Designing a nanobody against NanR

The starting design is a nanobody (VHH) of 124 residues, set against the transcriptional regulator NanR from Eubacteriales. It meets a mostly helical surface of the target with all three of its CDR loops.

Target sequence: MTIKKNLDIIVYEKIKDSLINGEYLPGVKISLDELAEKYGVSRTPVIQATKLLANERILDVKCNGSISVPQYNDKQIRDICTARMLVERFAVMEICDRKDREAVQILKESALLAADYYQQGDYLMFCKEDLHFHKAMVSMTENECLCDIFKSIQGRLLVAMKIALCPQPRLIKSSSNEHLELCERLGKFDKAGAVSLIERHIFSLRGKILELA

Starting design: QVQLQESGGGLVQAGGSLRLSCAASGRTFDLDAMGWFRQAPGKEREFVAAIDSDNGRTYDADSVKGRFAISRDNAKNTVYLQMNSLKPEDTAVYYCAAAKNLVYYRRAEEYDYWGQGTQVTVSS

The two are predicted to dock like this:
Amino acid sequence: MTIKKNLDIIVYEKIKDSLINGEYLPGVKISLDELAEKYGVSRTPVIQATKLLANERILDVKCNGSISVPQYNDKQIRDICTARMLVERFAVMEICDRKDREAVQILKESALLAADYYQQGDYLMFCKEDLHFHKAMVSMTENECLCDIFKSIQGRLLVAMKIALCPQPRLIKSSSNEHLELCERLGKFDKAGAVSLIERHIFSLRGKILELA
Amino acid sequence: QVQLQESGGGLVQAGGSLRLSCAASGRTFDLDAMGWFRQAPGKEREFVAAIDSDNGRTYDADSVKGRFAISRDNAKNTVYLQMNSLKPEDTAVYYCAAAKNLVYYRRAEEYDYWGQGTQVTVSS
């Protein structure tokens, strides 16, 4: 029967939206009863949804059943950034080597939309579009394995970016322009310049997250 | 493993409106996007519109921009195509499509799952 499965997925999406909207800060404990009450459902779909989120590393579920939003130490943030650099650097090189003008157009559209969200003060939508830009860039490799690798770390990227943005929206101002600058290098198929920019972009985020700790 | 069912096609006068629906069932959890393509007799399947799962961003073909609007109801796993100001050249079989890993949204070969199609006929 699909009814119970659909409810699990609906609750999964609602919890994920709540995290993106900043309703729970990193390190905060989350009550199953509170979530069930909030979404008007029993505990069962909430338990299933939180297990799905834990598999994506968006939530921590401990053996005693307690649920929390992950809080990353310096090593964990460095590991996320290292994984990003390996995958995203390759994607940038592939776009340049193939002279993929369609990819550049798609990325530029995403960068412009993110910049528009930032100018409107819609920092949550900025963060969603920022994540989309990087996912799209990896997808342009047309390598299913790399896409799966990047998807497996997206939950941790979401949580890490929320730490950077939640208390200090002005720290993301330079990031709103960095995607446009990257697209300028990609448009010229300047491989060395584009690789340098993506590496600097990722390293800058690590520095910002660690400064807030 | 994903099944797509279109509905809402039919005959309409030029200048009229029609709303297509596409219900998705099965393993829809990890789909990146859903969209619409159309195929007129003797022509290749062409992109109409798509909607991204992550941020709800929509994409439109230039030939339908300002006239068609794609939207999604996540609670129903259903995507809609609102078609306004219809022209005889919009006559085609409209196909719903879905993809797991999508970035080149205009390319039909990038979509993993397809519906059976629904006929839209616009008379002069």
């Amino acid at each position: 029967m699909t009814i119970k499965k659909n409810l699990d997925i609906i609750v999964y999406e609602k919890i994920k939206d709540s995290l993106i909207n900043g309703e729970y800060l990193p390190g905060v404990k989350i009550s199953l009863d509170e979530l069930a009450e909030k979404y008007g459902v029993s505990r069962t779909p909430v338990i299933q949804a939180t297990k799905l989120l834990a598999n994506e590393r968006i939530l921590d579920v401990k053996c005693n059943g307690s649920i929390s939003v992950p809080q990353y130490n310096d090593k964990q943030i460095r590991d996320i950034c290292t994984a990003r650099m390996l995958v995203e650097r390759f994607a940038v090189m592939e776009i340049c080597d193939r002279k993929d003008r369609e990819a550049v157009q798609i990325l530029k559209e995403s960068a412009l939309l993110a910049a528009d969200y930032y100018q409107q003060g819609d920092y949550l939508m900025f963060c969603k579009e920022d994540l989309h830009f990087h996912k799209a860039m990896v997808s342009m490799t047309e390598n299913e394995c790399l896409c799966d690798i990047f998807k497996s770390i997206q939950g941790r990227l979401l949580v890490a970016m929320k730490i950077a943005l939640c208390p200090q929206p002005r720290l993301i101002k330079s990031s709103s322009n960095e995607h446009l600058e990257l697209c300028e290098r990609l448009g010229k198929f300047d491989k060395a310049g584009a690789v340098s920019l993506i590496e600097r972009h990722i390293f800058s985020l690590r520095g910002k997250i660690l400064e807030l700790a | 493993q994903v099944q797509l069912q279109e509905s809402g096609g039919g005959l309409v006068q030029a200048g009229g409106s029609l709303r297509l629906s596409c219900a998705a069932s099965g393993r829809t959890f990890d789909l990146d996007a859903m969209g619409w393509f159309r195929q007129a007799p003797g022509k290749e399947r062409e992109f109409v519109a798509a909607i991204d799962s992550d941020n709800g961003r929509t994409y439109d073909a230039d030939s339908v921009k300002g006239r068609f609007a794609i939207s999604r109801d996540n609670a129903k796993n259903t995507v809609y195509l609102q078609m306004n100001s219809l022209k005889p050249e919009d006559t085609a079989v409209y196909y719903c499509a879905a993809a797991k890993n999508l970035v080149y949204y205009r390319r039909a070969e990038e979509y993993d799952y397809w519906g059976q199609g629904t006929q839209v006929t616009v008379s002069s």

Residues are numbered sequentially along each chain, not by an antibody scheme. Every structure and every change in binding described here comes from computer prediction, not laboratory measurement.

In CDR1, the binder's F29 rests on the target's I9 and Y12, and D32 forms salt bridges with K135 and K151. In CDR2, D54 pairs with the target's K135, N55 hydrogen-bonds to E129, and R57 lies on L113 while pairing with E129.

In CDR3, N101 and the backbone of K100 hydrogen-bond to the target's K151. The binder's V103 sits against A136, S139 and M140. Its Y104 hydrogen-bonds to R98 and D100 and nestles among D100, E102, A103, M140 and E142, while Y105 covers I106. The binder's R107 pairs with the target's E102 and E142, and its E110 lies near E142. Each trial edits the binder, starting from the best design so far, and is compared with that design.

Q: Is a variant with V103I and Y104N worth synthesizing if the goal is tighter binding?

A: No, it is predicted to bind far worse. Isoleucine adds bulk where valine meets the target's A136, S139 and M140, and asparagine removes the ring that reaches toward R98 and D100. The variant cannot be placed reliably on the target, so there are no new contacts to inspect. Either edit, or both, could be responsible.

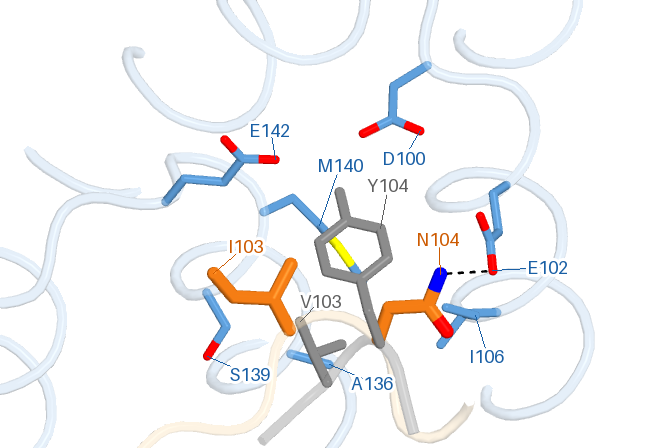
Y104N and V103I near the target's D100, E102, S139 and M140, with old side chains gray, new ones orange and target residues blue. Throughout, dashed lines are the polar contacts of just the one model drawn; the text counts only contacts that most of the models share.

Q: Does N55Q leave the predicted binding better or worse than in the best design so far?

A: Better. The asparagine in CDR2 hydrogen-bonds to the target's E129. Glutamine keeps the amide but carries it one carbon farther out, where it hydrogen-bonds to the backbone of K128 and lies against that residue. The added reach probably suits this spot. N55Q is carried forward.

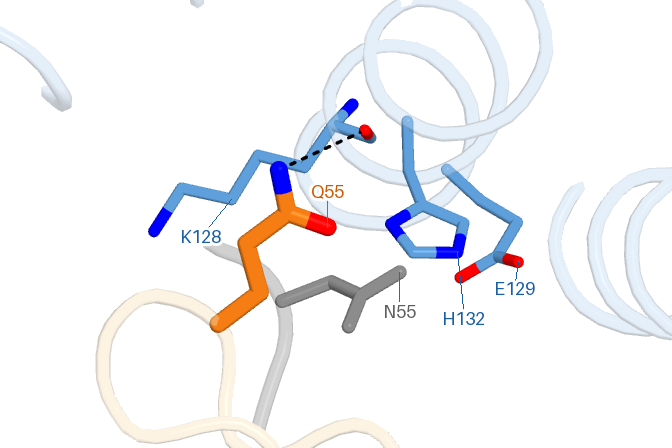
N55Q with the target's K128, E129 and H132.

Q: If we introduce Y105N, should we expect the binder to improve?

A: No, expect a steep decline. In the best design so far, this CDR3 tyrosine covers the target's I106 and hydrogen-bonds to E109. Asparagine can form hydrogen bonds too, but is probably too short and polar to do both jobs. No dependable complex emerges.

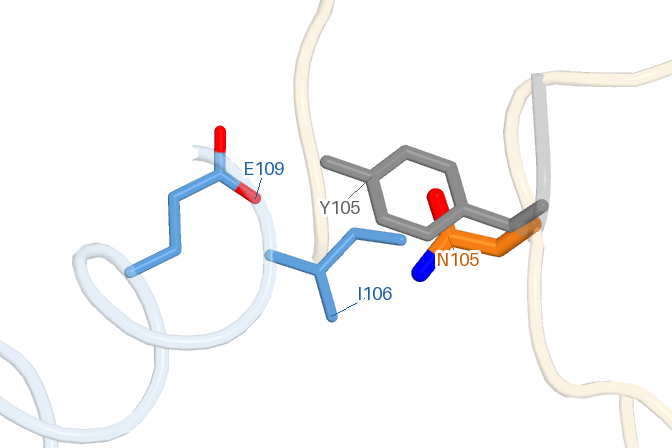
Y105N beside the target's I106 and E109.

Q: What would you expect Y59R and R107G together to do to the strength of binding, if anything?

A: They are predicted to weaken it greatly, leaving the binder's position uncertain. Y59, in CDR2, only grazes the target's H132, and arginine puts a positive charge there. R107 lies against the target's E102 and forms salt bridges with E102 and E142, none of which glycine can supply. That loss is a plausible cause, but the edits cannot be separated.

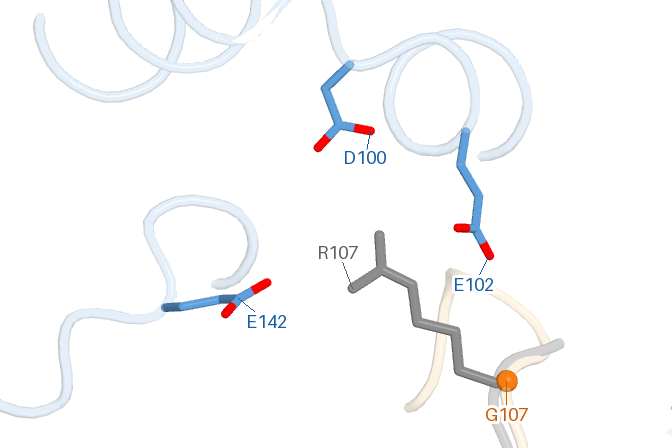
R107G, with the variant laid onto the earlier design's pose, near the target's D100, E102 and E142.

Q: True or false: Y105A boosts the binder's predicted affinity for the target.

A: False; predicted affinity falls sharply, and no trustworthy arrangement of the chains is found. Alanine trims the tyrosine to a methyl group, removing the ring over the target's I106 and the hydroxyl that meets E109. A small nonpolar residue apparently cannot stand in for them any more than a small polar one can.

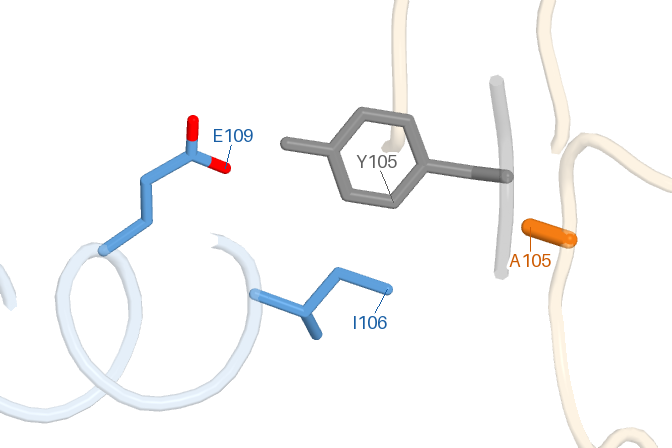
Y105A with the target's I106 and E109.

Q: If the R57Y variant were made, would it lose grip on the target?

A: Yes, its modelled grip loosens greatly. In CDR2, arginine lays its carbon chain on the target's L113 and pairs its charged tip with E129. Tyrosine offers surface for packing but no positive charge. The variant finds no settled position, so the importance of the salt bridge is an inference.

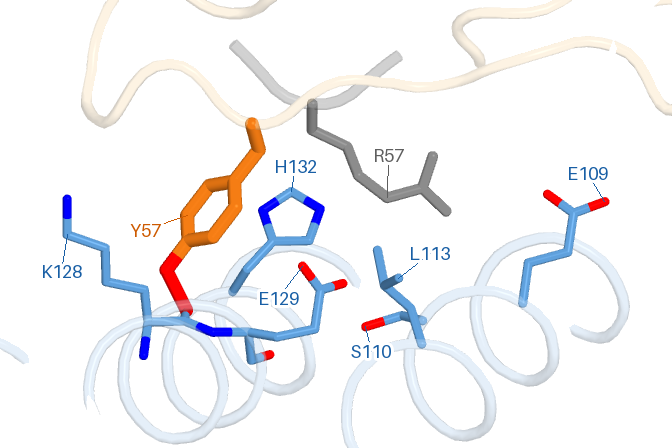
R57Y among target residues including L113, K128, E129 and H132.

Q: For tighter binding, is a variant with Y59F and Y104Q worth making?

A: No, the prediction is for far weaker binding, with no reliable placement. Y59F removes only a hydroxyl from a residue at the edge of the target's H132. Y104Q removes a ring that lies among D100, E102, A103 and M140, and with it the hydroxyl that meets R98 and D100. The latter looks more disruptive, though this trial alone cannot assign the loss.

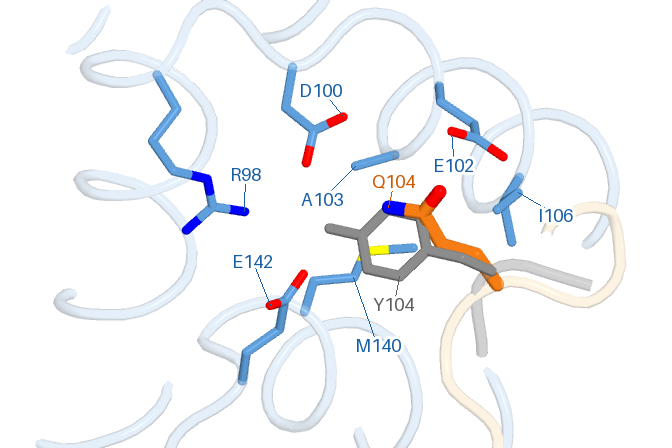
Y104Q, with the variant laid onto the earlier design's pose, near the target's R98, D100, A103 and M140.

Q: Tell me whether Y104I leaves the binder better or worse at binding, as modelled.

A: Much worse, and the complex is no longer modelled with confidence. Isoleucine could in principle suit the target's nonpolar A103 and M140, but it is short, branched and unable to hydrogen-bond through its side chain to R98 or D100. Hydrophobicity alone seems insufficient here.

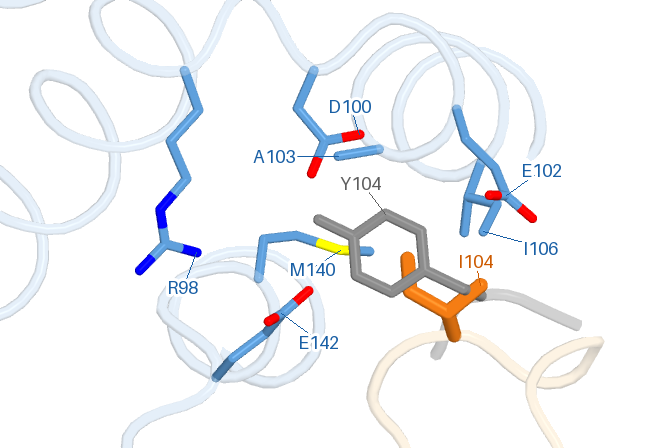
Y104I surrounded by target residues including R98, D100, A103 and M140.

Q: Should we expect an improvement from introducing R57V and R106Y?

A: No, expect a large decline. The binder's R57 pairs with the target's E129 and rests on L113, while R106, in CDR3, pairs with E109. Both replacements are neutral, so both glutamates lose these charged partners, and no clear binding position remains. The result agrees with R57Y, but does not show what R106 contributes by itself.

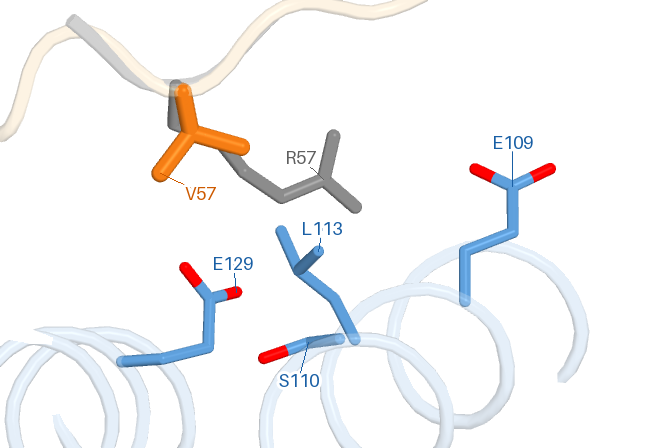
R57V, with the variant laid onto the earlier design's pose, near the target's E109, L113 and E129.

Q: What is D32F likely to do to the strength of binding?

A: It is predicted to weaken it. In the best design so far, this CDR1 aspartate only brushes the target's K135. Phenylalanine makes no lasting contact with the target, although the binder's R57 gains packing against H132. These contacts do not fully explain the decline; a negative charge near the lysine may help even without close pairing.

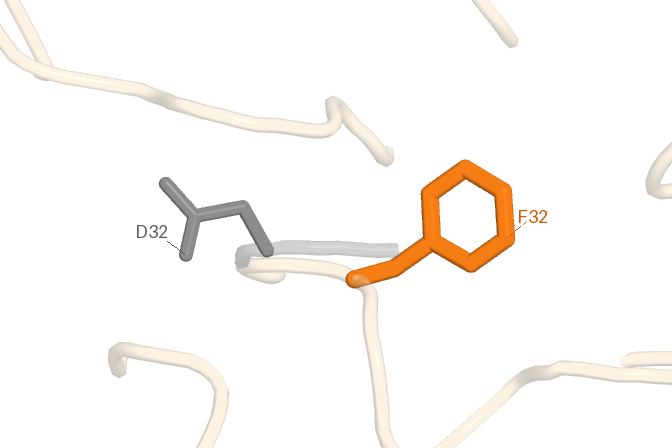
D32F, with the old binder laid onto the new pose and no target residue close enough to be drawn.

Q: True or false: D52A with Y104Q raises the computed affinity.

A: False; computed affinity drops a long way, and the binder cannot be located with confidence. D52, in CDR2, has only a glancing contact with the target's H132, and alanine removes its charge. Y104Q again takes away the ring by the target's A103 and M140. With that edit present, we learn little about position 52.

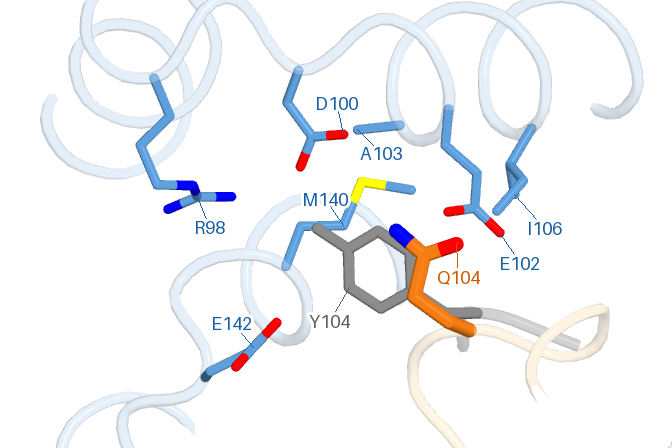
Y104Q, with the variant laid onto the earlier design's pose, beside the target's R98, D100, E102 and M140.

Q: Would a Y105I variant lose its hold on the target?

A: Yes, its hold is predicted to loosen greatly, with no convincing complex. Isoleucine offers the target's I106 a hydrophobic partner but has no hydroxyl for E109. Since asparagine and alanine also fare badly, this site probably needs tyrosine's broad ring, its polar tip, or both.

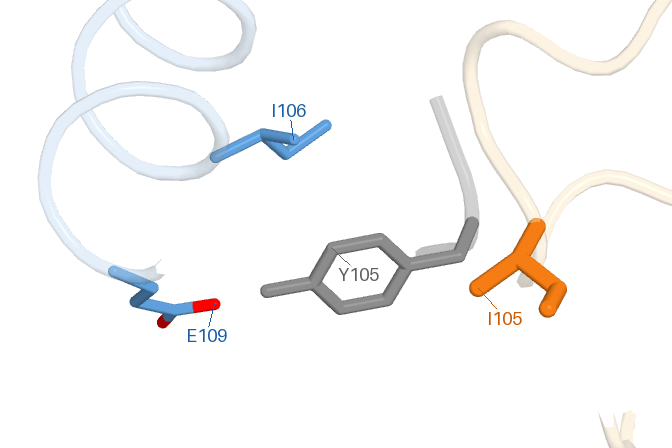
Y105I next to the target's I106 and E109.

Q: Is Y59D worth synthesizing in pursuit of tighter binding?

A: No, it is expected to bind far worse. The tyrosine makes only light contact with the target's H132, yet with aspartate there the binder has no dependable position. So slight a contact does not explain so large a loss. The ring may support the binder's local structure, or the new negative charge may be unwelcome near the target's E109.

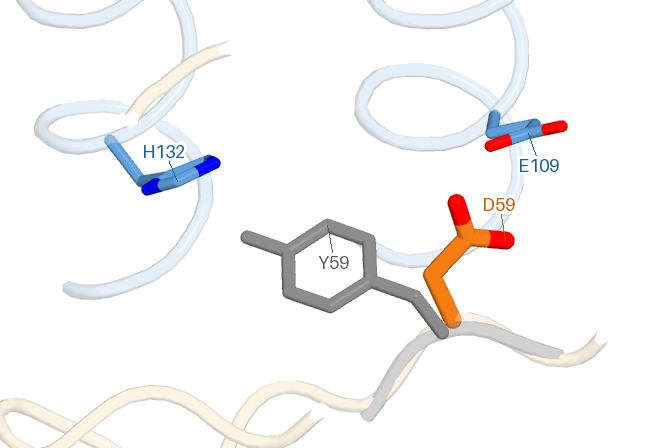
Y59D, with the variant laid onto the earlier design's pose, near the target's E109 and H132.

Q: Does Y104Q alone leave predicted binding better or worse?

A: Far worse, again without a reliable placement. Glutamine can hydrogen-bond, but probably cannot both reach the target's R98 and D100 and fill the space by A103 and M140 as tyrosine does. This edit is enough to account for the losses seen when it accompanies Y59F or D52A, so those edits remain unjudged.

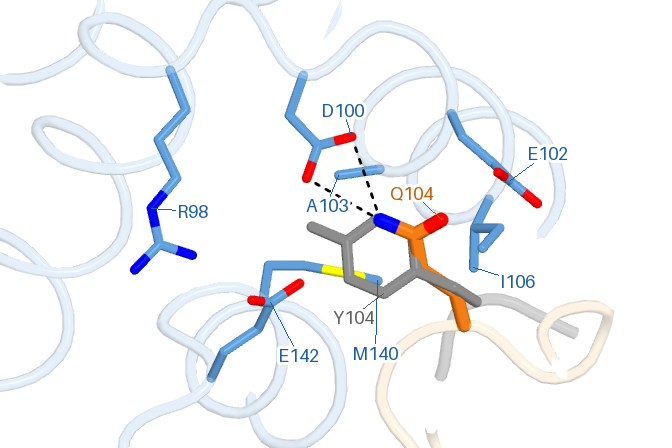
Y104Q with the target's R98, D100, E102, A103 and M140.

Q: If we introduce V103A, should we expect a better binder?

A: Yes, an improvement is expected. Valine touches the target's A136, S139 and M140, and alanine keeps S139 and M140 while giving up A136. Elsewhere, the binder's D32 gains a salt bridge with the target's K135, K100 gains one with E144, and N101 comes to rest on C147. The smaller side chain may let CDR3 settle more favorably against the helices. V103A is carried forward alongside N55Q.

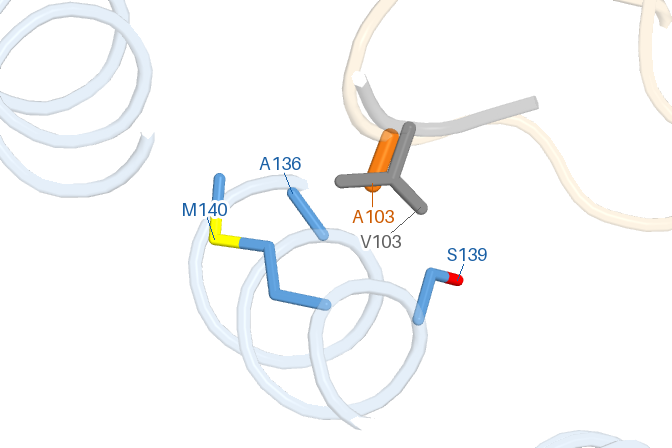
V103A facing the target's A136, S139 and M140.

Q: What effect, if any, would you expect F29Y to have on binding?

A: Probably none; the prediction is about level. The CDR1 phenylalanine rests on the target's I9, whereas tyrosine keeps no consistent contact. Meanwhile the binder's Q55 gains a hydrogen bond to E129. The changes may offset each other, or the I9 contact may matter little. F29 stays.

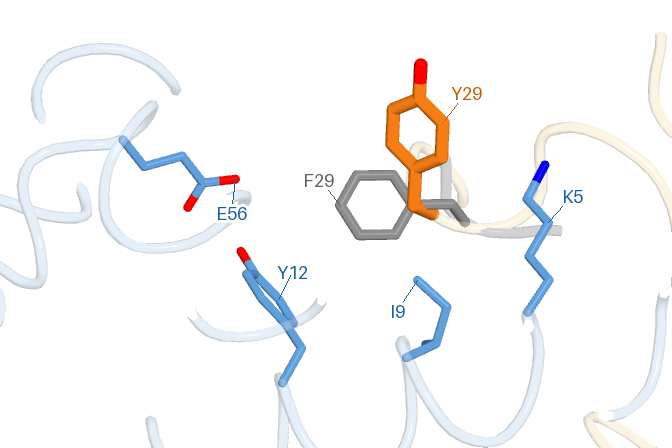
F29Y near the target's K5, I9, Y12 and E56.

Q: True or false: D32Y together with Y59K increases predicted affinity.

A: False; predicted affinity is far lower, and the binder's position becomes uncertain. In the best design so far, D32 forms a salt bridge with the target's K135, and Y59 hydrogen-bonds to H132. The edits remove the acid from one site and the ring from the other. Both positions have already suffered from single edits, so either could contribute.

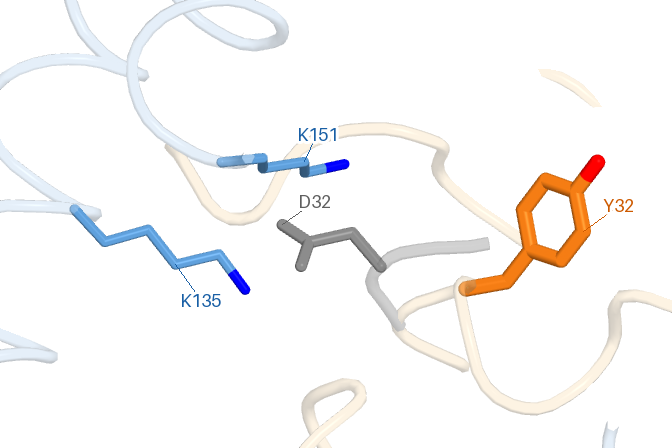
D32Y, with the variant laid onto the earlier design's pose, near the target's K135 and K151.

Q: If a variant with D52Y and E110K were made, would its grip slacken?

A: No, its grip is predicted to tighten. Where D52 only skims the target's H132, tyrosine packs against it. In CDR3, E110 holds a negative charge near the target's E142, and lysine turns that likely repulsion into a salt bridge. The binder's D54 also gains packing on K135. Both edits make chemical sense, but neither is tested alone, so the gain belongs to the pair, and both are kept.

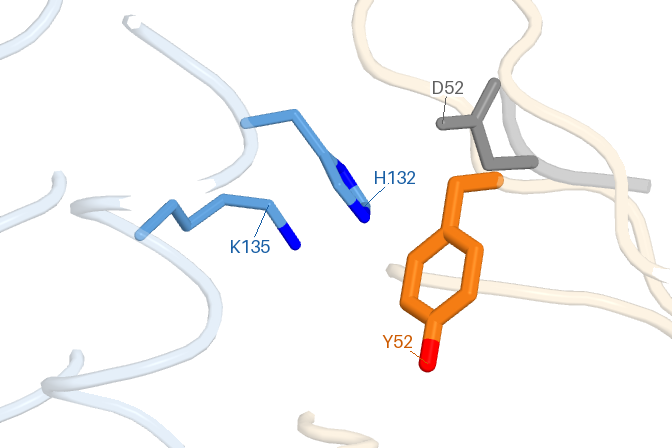
D52Y with the target's H132 and K135.

The best design overall carries D52Y, N55Q, V103A and E110K. It is predicted to bind far better than the starting design, and its interface is modelled with confidence.

Final design: QVQLQESGGGLVQAGGSLRLSCAASGRTFDLDAMGWFRQAPGKEREFVAAIYSDQGRTYDADSVKGRFAISRDNAKNTVYLQMNSLKPEDTAVYYCAAAKNLAYYRRAEKYDYWGQGTQVTVSS

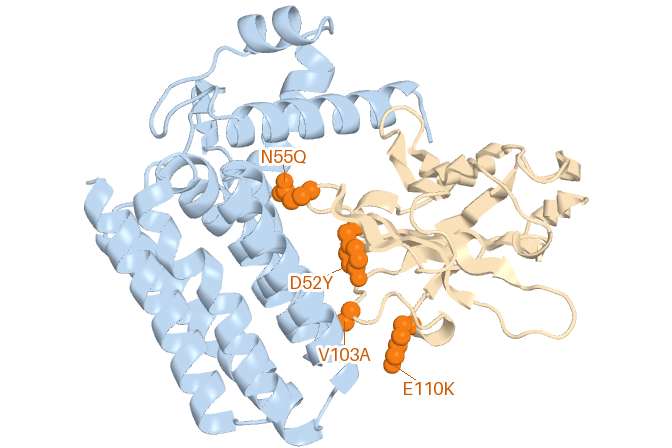
The whole final complex, with the target pale blue, the binder pale orange and the side chains that differ from the start as orange spheres.

What, then, does this target want? In CDR3, the predictions favor tyrosine at 104, reaching the target's R98 and D100 while packing by A103 and M140, and tyrosine at 105, spanning I106 and E109. Next to them they favor a small alanine at 103, against S139 and M140. Positive side chains face the surrounding acids: in the final model the binder's K100, R106, R107 and K110 pair with the target's E144, E109, E102 and E142 respectively, though none is tested in isolation.

In CDR2, the predictions favor arginine at 57 for the target's L113 and E129, glutamine at 55 against K128, and tyrosine at 59 by H132. Tyrosine at 52 also meets H132, with support only in combination with K110. The binder's D32 and D54 complement the target's K135. Framework residues N74 and A75 touch the target near its N-terminus, but remain untested.

The predictions argue against smaller, nonaromatic residues at 104 or 105, neutral ones at 57, aspartate at 59 and aromatic rings at 32. They also suggest keeping acidic side chains away from the target's E142, and caution against assuming that a lightly touching residue is free to change.